Side-chain replacements in a nanobody against a DNA repair methyltransferase

The target was methylated-DNA--[protein]-cysteine S-methyltransferase from Lactobacillaceae: MQLDYGEFTFNHQHFYLAGTSKGLAFVGSPDADLAEISRFFPQATLEPNQDTVQVAADALVAYLSGQAMTVDVPLDVINGTPLQRQVWTILQEIPYGHTWNYTQLAQAVGRPTAVRAVATAVGKNPLMLVIPCHRILRKDGALGGFRGGLPLKRQLLTLEA

The starting binder was a nanobody: QVQLQESGGGLVQAGGSLRLSCAVSGSTFSDYSMGWYRQAPGKQREFVASITDLGIIFYRDSVKGRFTISRDNAKNTVYLQMNSLKPEDTAVYYCNAKKIGLSGGEASTHYWGQGTQVTVSS

Here is the predicted structure of the unmutated complex.
């Protein structure tokens, strides 16, 4: 399958984006290379095409700058197990400026005894920033993991506070 | 096209109650997660409460136990019952409708009402 990729820069951090003709499929970690896209989508052929992702790039810059509370762009999640997709759907319900812990998330997806599997699903989110996995904390209030790195997670939580 | 109209705001003394309503026009109201946000002068808009299309409810910690969100899918309306009101609850309250997109080109969509003023005097 083909993924078109492009990029944006915000505050000297560089982000790759990838999408299909239907919508955005991937938001990359800051300053990562194209290999991150290939690790998420090993069967995909990557083609440079900024036009495919430009609307998403603009929306992400508006969000990161504090001009918008949401990133409202067409999405095309092309990966993930049924559980992972349920987790990613429920993550989008967590409001701007609000956080949950992994136990609350597991309860919300109807899998209260599967907290580890839910946490793994959070970490495998292909659309960070858009699907707000940064809004999940450990029960003790510690940040836990974040694919984009803890400095970015801290930045996002401060932005949304 | 979804349109939202808030009502029920006004002036109330501290300790009093108000019930906000948000009427939603358009199809498929039951598919939307509904919420209330508020904005005081000089502050950023902040989350107050939400209720998802599946009935999951979120509250801002400072209103938990005092405010109750509910929805009536038959009337295409979401409500915010606000009890034990405090001066710090003074703000314009905005209704929000959200539909989650994940694949197939669906956008996550947010619609906002124009707001209703709530003023709590001491």
């Amino acid at each position: 399958m083909q993924l078109d990729y492009g990029e944006f820069t915000f505050n000297h951090q560089h982000f790759y984006l990838a999408g299909t003709s239907k919508g955005l499929a991937f938001v990359g970690s800051p300053d990562a290379d194209l290999a991150e896209i290939s690790r998420f989508f090993p069967q995909a052929t990557l083609e440079p095409n900024q036009d495919t992702v430009q609307v998403a790039a603009d929306a992400l810059v508006a969000y990161l700058s504090g001009q918008a509370m949401t990133v409202d762009v067409p999405l095309d999640v092309i990966n993930g197990t049924p559980l992972q997709r349920q987790v990613w759907t429920i993550l989008q319900e967590i409001p701007y400026g609000h956080t949950w812990n992994y136990t609350q998330l597991a309860q919300a997806v109807g899998r209260p005894t599967a907290v580890r599997a839910v946490a793994t699903a959070v970490g495998k989110n292909p659309l960070m920033l858009v699907i707000p996995c940064h809004r999940i904390l450990r029960k003790d209030g510690a940040l836990g993991g974040f694919r984009g790195g803890l400095p970015l997670k801290r930045q996002l939580l401060t932005l949304e506070a | 096209q979804v349109q939202l109209q808030e009502s029920g705001g006004g002036l109330v003394q501290a300790g009093g109650s108000l019930r906000l309503s948000c009427a939603v026009s358009g199809s498929t109201f039951s598919d939307y997660s509904m919420g209330w946000y508020r904005q005081a002068p000089g502050k950023q808009r902040e989350f107050v409460a939400s209720i998802t299309d599946l009935g999951i409810i979120f509250y801002r910690d400072s209103v938990k136990g005092r405010f109750t969100i509910s929805r009536d899918n038959a009337k295409n309306t979401v409500y915010l019952q606000m009890n034990s009101l405090k001066p710090e609850d003074t703000a314009v309250y905005y209704c929000n409708a959200k539909k989650i997109g994940l694949s197939g080109g669906e956008a996550s969509t947010h619609y906002w009402g124009q707001g209703t003023q709530v003023t709590v005097s001491s």

Residues are numbered sequentially along each chain, not by an antibody scheme. All structures and binding effects described here were predicted, not measured.

The site combined a helical face of the target, bearing Arg85, Trp88, Thr89, Gln92 and Glu93, with neighboring loops. The binder's CDR3 ran along the target loop from Thr70 to Val77 and against the helix, while CDR2 lay near target Glu93 to Trp100. Each round altered the incumbent, the best design up to that point, and was compared with it.

Round 1. When K98H/E106W was modeled, the complex was destabilized. In CDR3, Lys98 had hydrogen-bonded to the backbone of target Gln92, whereas the shorter histidine bonded to target Glu93. Binder Glu106 had paired backbone to backbone with target Leu75, which tryptophan only grazed. Either lost bond could have mattered, and the starting design remained the incumbent.

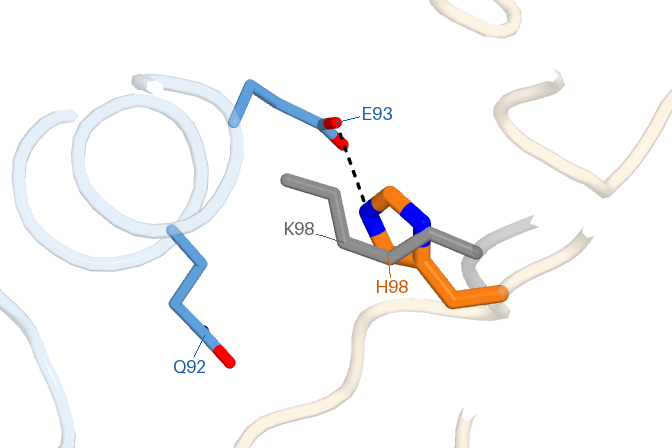
K98H beside target Gln92 and Glu93, with the old side chain in gray, the new one in orange and target residues in blue. Each close-up shows one of several predicted models, with close polar atoms joined by dashes; the text follows the consensus of the predictions, so the two can differ.

Round 2. For the A107K variant, predicted affinity fell relative to the incumbent. Alanine and lysine at this CDR3 position both rested against target Pro74, so the contacts did not explain the decline. Alanine stayed.

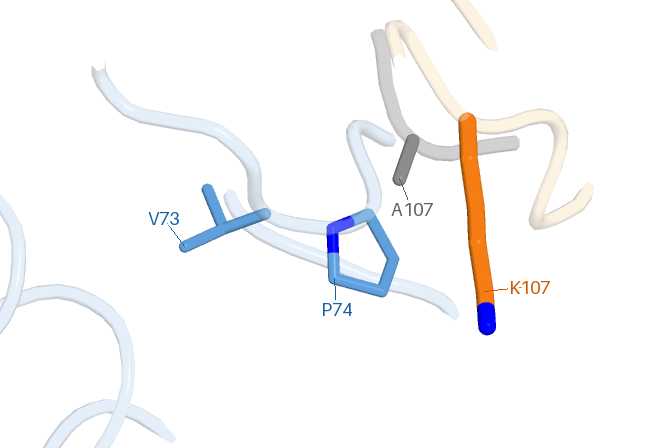
A107K beside target Val73 and Pro74.

Round 3. The computed verdict on I56L was essentially unchanged binding. Ile56 in CDR2 had packed against target Trp100 and Ala108, while leucine only brushed these and target Ile90. The looser fit of an equally hydrophobic isomer apparently cost little, but the replacement was not adopted.

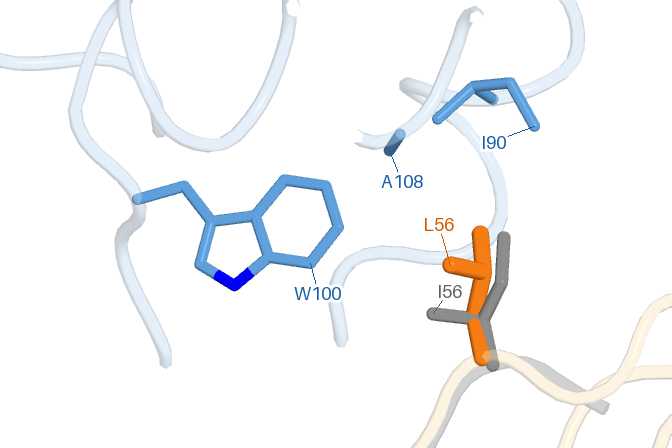
I56L with target Ile90, Trp100 and Ala108.

Round 4. The modeled complex suggested that Y59H made little difference to binding. Tyrosine and histidine at this CDR2 position each made only glancing contact with target His98, so the choice of ring probably mattered little. The incumbent kept tyrosine.

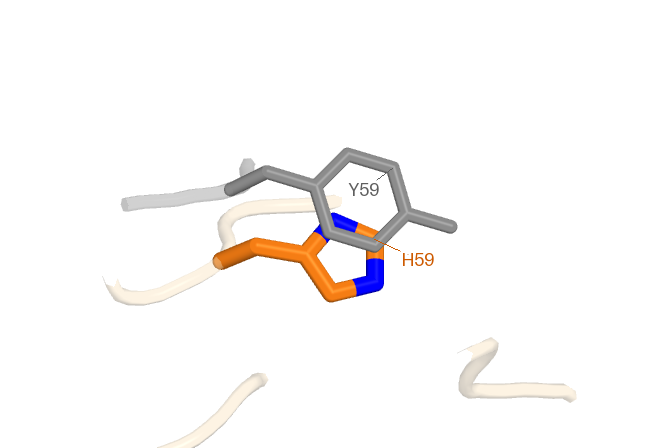
Y59H, with no target residue close enough to be drawn.

Round 5. What happened with K98P was that predicted binding dropped steeply. Proline, which has no hydrogen-bond donor, gave up the lysine's bond to the target Gln92 backbone and scarcely reached target Glu93. Binder Phe47 gained contact with target His98, but Ile56 lost target Trp100, and Phe58 lost target Glu93 and Ile94. The disturbance seemed to spread into CDR2, and lysine was retained.

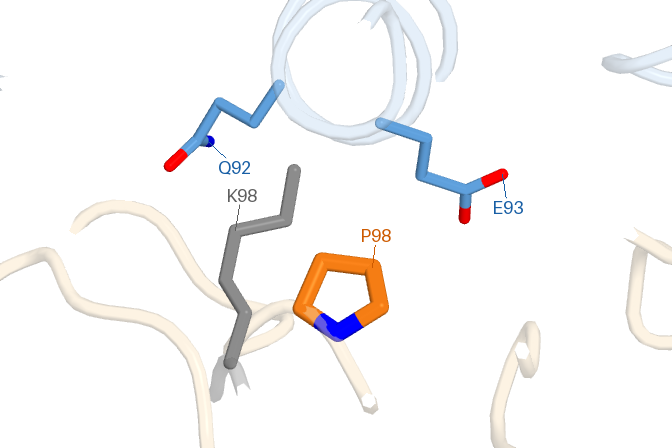
K98P beside target Gln92 and Glu93.

Round 6. With L102M in place, predicted binding rose. Both residues at this CDR3 position made a backbone hydrogen bond with target Val77 and packed against it, but methionine also lay against target Trp88, where leucine had met Arg85. Its flexible, unbranched side chain may have fitted this largely hydrophobic spot better. The variant became the incumbent.

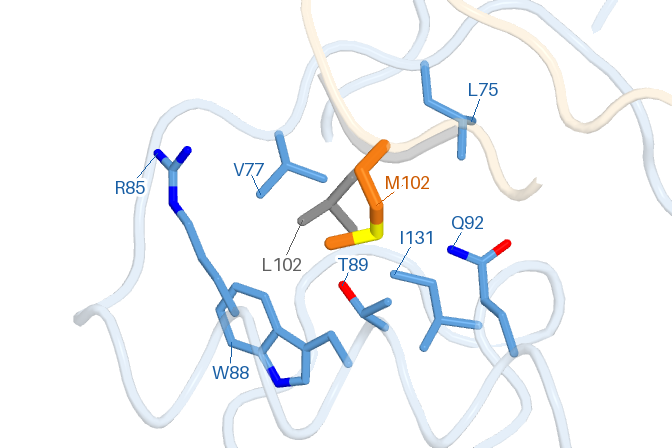
L102M among target residues including Val77, Arg85, Trp88 and Ile131.

Round 7. When T52Y/G105N was modeled, the complex was severely destabilized. Thr52 in CDR2 had packed against target Glu93, and Gly105 in CDR3 had paired with the backbone of target Leu75. The variant could not be placed reliably, so its contacts were unknown. Either larger residue might have crowded the interface, and both were discarded.

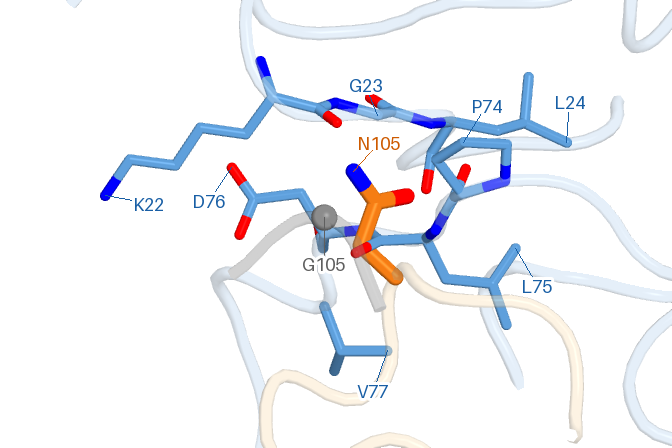
G105N, with the variant laid onto the earlier design's pose, near target Lys22, Pro74, Leu75 and Asp76.

Round 8. For the S103D/G105E variant, predicted affinity fell. In CDR3, Asp103 formed a salt bridge with target Arg85, which serine had only skimmed. However, Glu105 lost the backbone bond to target Leu75 and merely brushed target Lys22. Binder Glu106 also lost its bond to Leu75, and binder Gly101 and Ser108 lost theirs to target Gln92. The salt bridge apparently could not offset a loosened loop, and the incumbent stood.

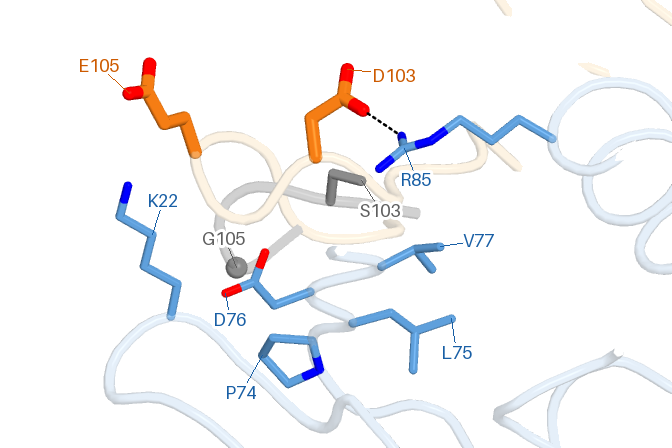
S103D/G105E with target Lys22, Leu75, Asp76 and Arg85.

Round 9. The computed verdict on H110N was weaker binding. In the incumbent, this CDR3 histidine lightly touched target Thr70 and Asp72, while asparagine grazed only Asp72. Binder Phe58 also lost its packing against target His98, and binder Gly101 its bond to target Gln92. Histidine, which was kept, may have helped seat the binder despite its light contact.

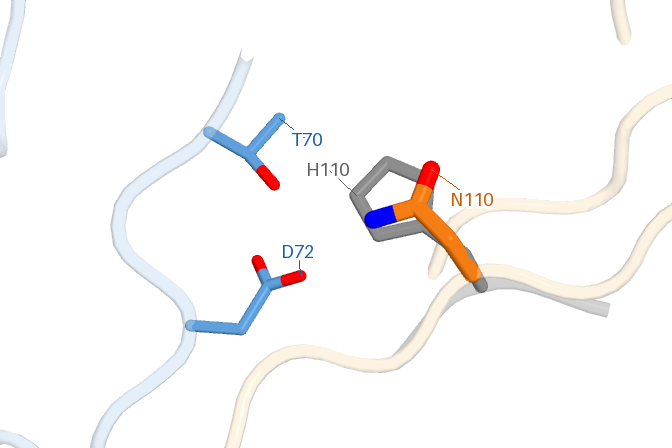
H110N beside target Thr70 and Asp72.

Round 10. The modeled complex suggested that S103G/A107K loosened binding. Glycine at binder position 103 kept faint contact with target Leu75, Asp76 and Val77 but not Arg85. Binder Lys107 added target Asp72 to the Val73 and Pro74 that alanine had been touching. These small shifts offered no clear explanation, and neither replacement was kept.

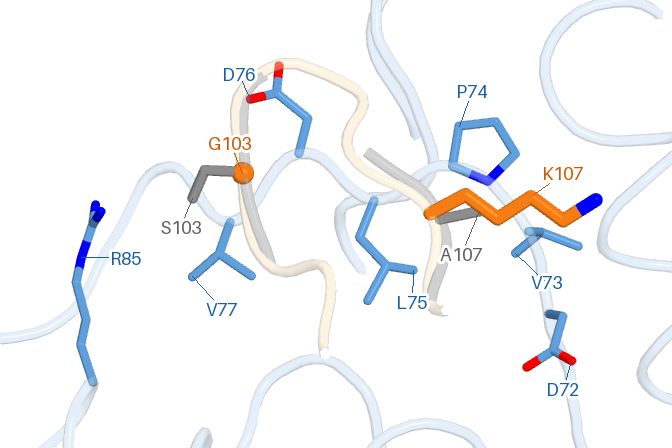
S103G/A107K along target Asp72 to Val77, with Arg85.

Round 11. What happened with G104V/S108T was that predicted binding went up. In CDR3, Val104 packed against target Lys22 in place of glycine's backbone bond to target Asp76, and Thr108 preserved serine's hydrogen bond to target Gln92. Binder Gly101 lost its bond to Gln92, and binder Met102 lost both its bond to target Val77 and its contact with target Trp88. The new packing, or stiffening by two beta-branched residues, may have outweighed these losses, though neither replacement was tested alone. Both entered the incumbent.

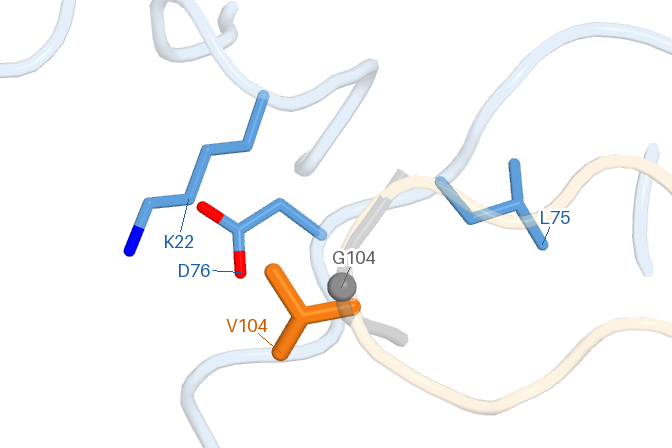
G104V beside target Lys22, Leu75 and Asp76.

Round 12. With G101M in place, predicted binding fell sharply. Like glycine, methionine at this CDR3 position hardly touched target Leu75. Binder Met102 regained its backbone bond with target Val77, but binder Val104 came away from target Lys22. The loop may have needed glycine's freedom to adopt unusual backbone angles, and glycine stayed.

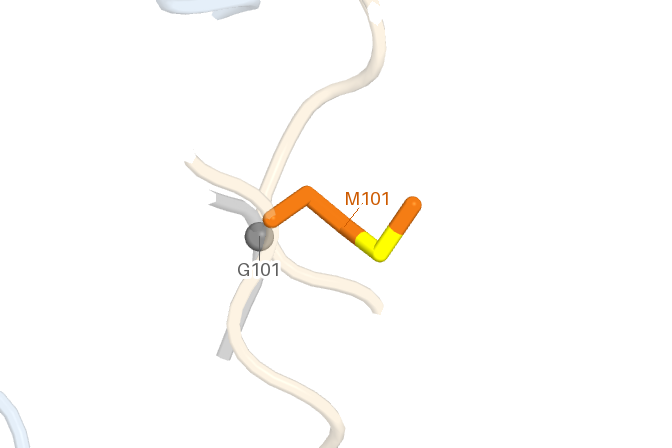
G101M, with no target residue near enough to be shown.

Round 13. When D31E/A107K was modeled, the complex was about as stable as the incumbent's. Neither acidic residue at CDR1 position 31 made lasting contact with the target. Binder Lys107 again reached target Asp72 as well as Val73 and Pro74, and binder Met102 picked up target Ile131. The extra contacts brought no evident benefit, and the pair was not adopted.

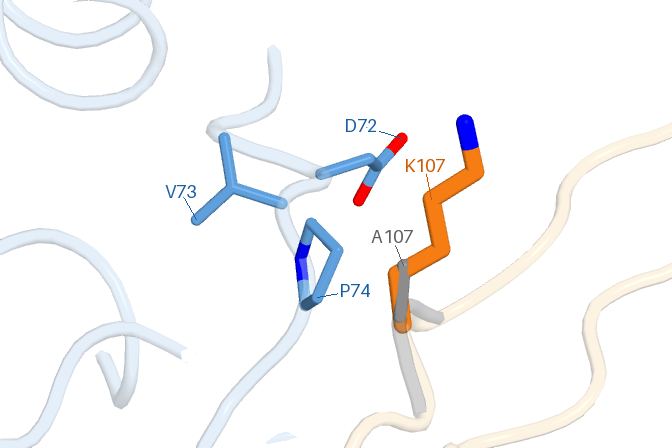
A107K beside target Asp72, Val73 and Pro74.

Round 14. For the G105L variant, predicted affinity fell far below the incumbent's. Binder Gly105 had paired with the backbone of target Leu75, whereas leucine left no dependable binding pose. This replacement isolated the position, suggesting that the close approach of the two backbones left little room for a side chain. Glycine was retained.

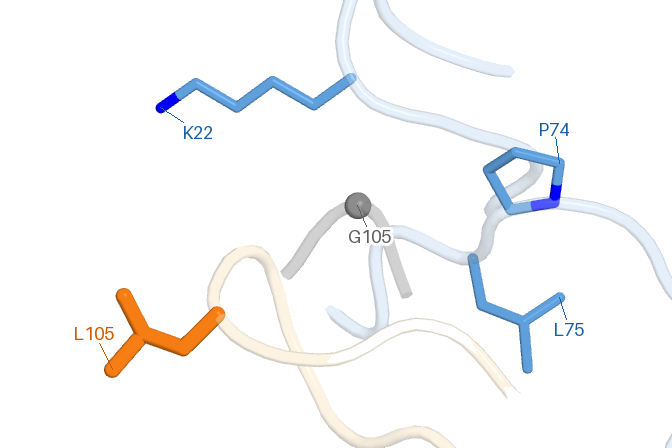
G105L, with the variant laid onto the earlier design's pose, near target Lys22, Pro74 and Leu75.

Round 15. The computed verdict on M102F was much weaker binding. Binder Met102 had packed against target Val77, but phenylalanine lost that contact and only skimmed Arg85, Thr89 and Gln92 on the target helix. A rigid ring probably could not settle where the aliphatic leucine and methionine had fitted. Methionine stayed.

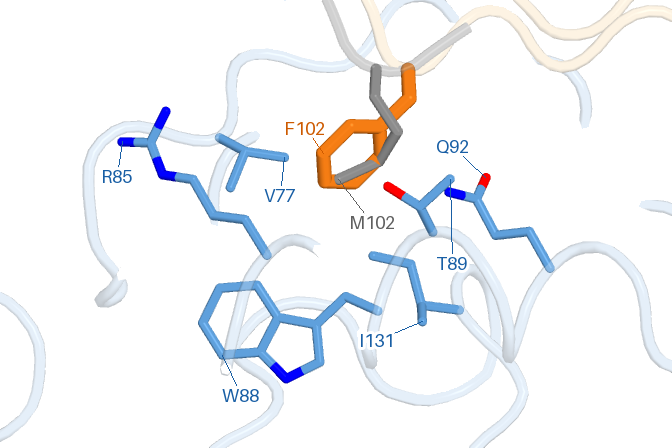
M102F among target residues including Val77, Arg85, Thr89 and Gln92.

Round 16. The modeled complex suggested that S103G/A107K, now made on the newer incumbent, left binding about level. Serine and glycine at binder position 103 both just grazed target Leu75. Binder Lys107 added target Asp72, and binder Met102 gained target Ile131. The same pair had been unfavorable in round 10, so its effect seemed to depend on the surrounding loop. The incumbent was unchanged.

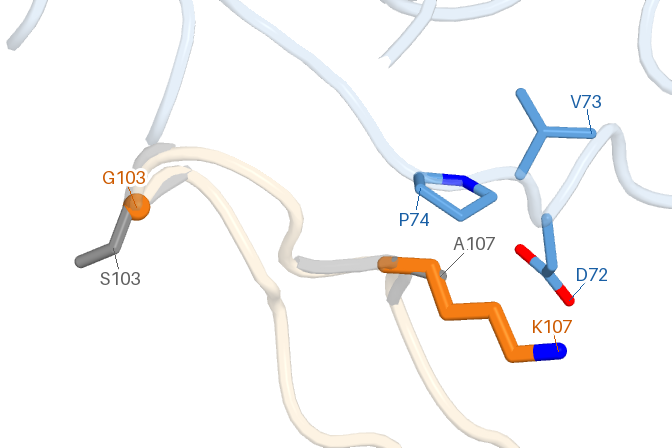
S103G/A107K with target Asp72, Val73 and Pro74.

Round 17. What happened with D53N/G105R was that predicted binding dropped heavily. Asparagine in CDR2 removed the negative charge that Asp53 had held near target Glu93, but made no stable contact. Neither did binder Arg105, which lost the backbone bond to target Leu75. A new bond from framework Gln44 to the backbone of target Gly66 hinted that the binder had shifted. Any benefit of relieving the repulsion may have been masked by the loss of glycine, and neither replacement was kept.

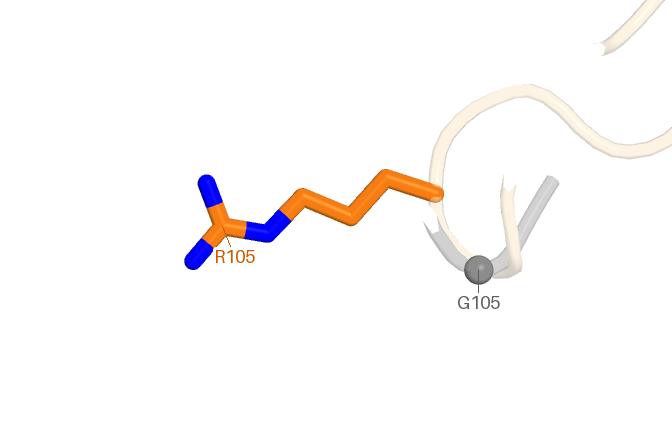
G105R, with the old binder laid onto the new pose and no target residue close enough to be drawn.

The best design overall carried L102M/G104V/S108T and was predicted to bind better than the starting nanobody, with moderate confidence in its modeled interface.

Its sequence was: QVQLQESGGGLVQAGGSLRLSCAVSGSTFSDYSMGWYRQAPGKQREFVASITDLGIIFYRDSVKGRFTISRDNAKNTVYLQMNSLKPEDTAVYYCNAKKIGMSVGEATTHYWGQGTQVTVSS

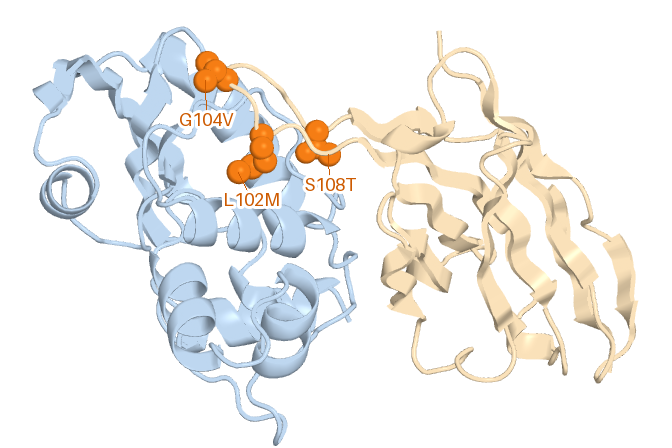
The whole final complex, with the target in pale blue, the binder in pale orange and the side chains of L102M/G104V/S108T as orange spheres.

For this target, the predictions favored a CDR3 lying close along the loop around target Leu75, with binder Gly105 and Glu106 pairing to its backbone. They favored glycine at binder positions 101 and 105, flexible methionine at 102 against target Val77, and histidine at 110 by target Thr70 and Asp72. Val104 against target Lys22 and Thr108 bonding to target Gln92 were favored as a pair.

At the helix, the predictions favored the long, positive Lys98 of the binder, which in the final model bonded to the target Gln92 backbone and formed a salt bridge with target Glu93. Binder Ser33, Thr52 and Ile100 also met Glu93. Hydrophobic packing came from binder Phe47, Ile56 and Phe58 on the target patch of Pro95, His98 and Trp100, and from binder Tyr37 on target Met69.

The predictions argued against any of the side chains tried at binder position 105, methionine at 101, phenylalanine at 102, proline at 98 and asparagine at 110. No variant with lysine at 107 improved on its incumbent. Added contacts, even a salt bridge, did not raise predicted binding when the backbone pairing with target Leu75 was lost.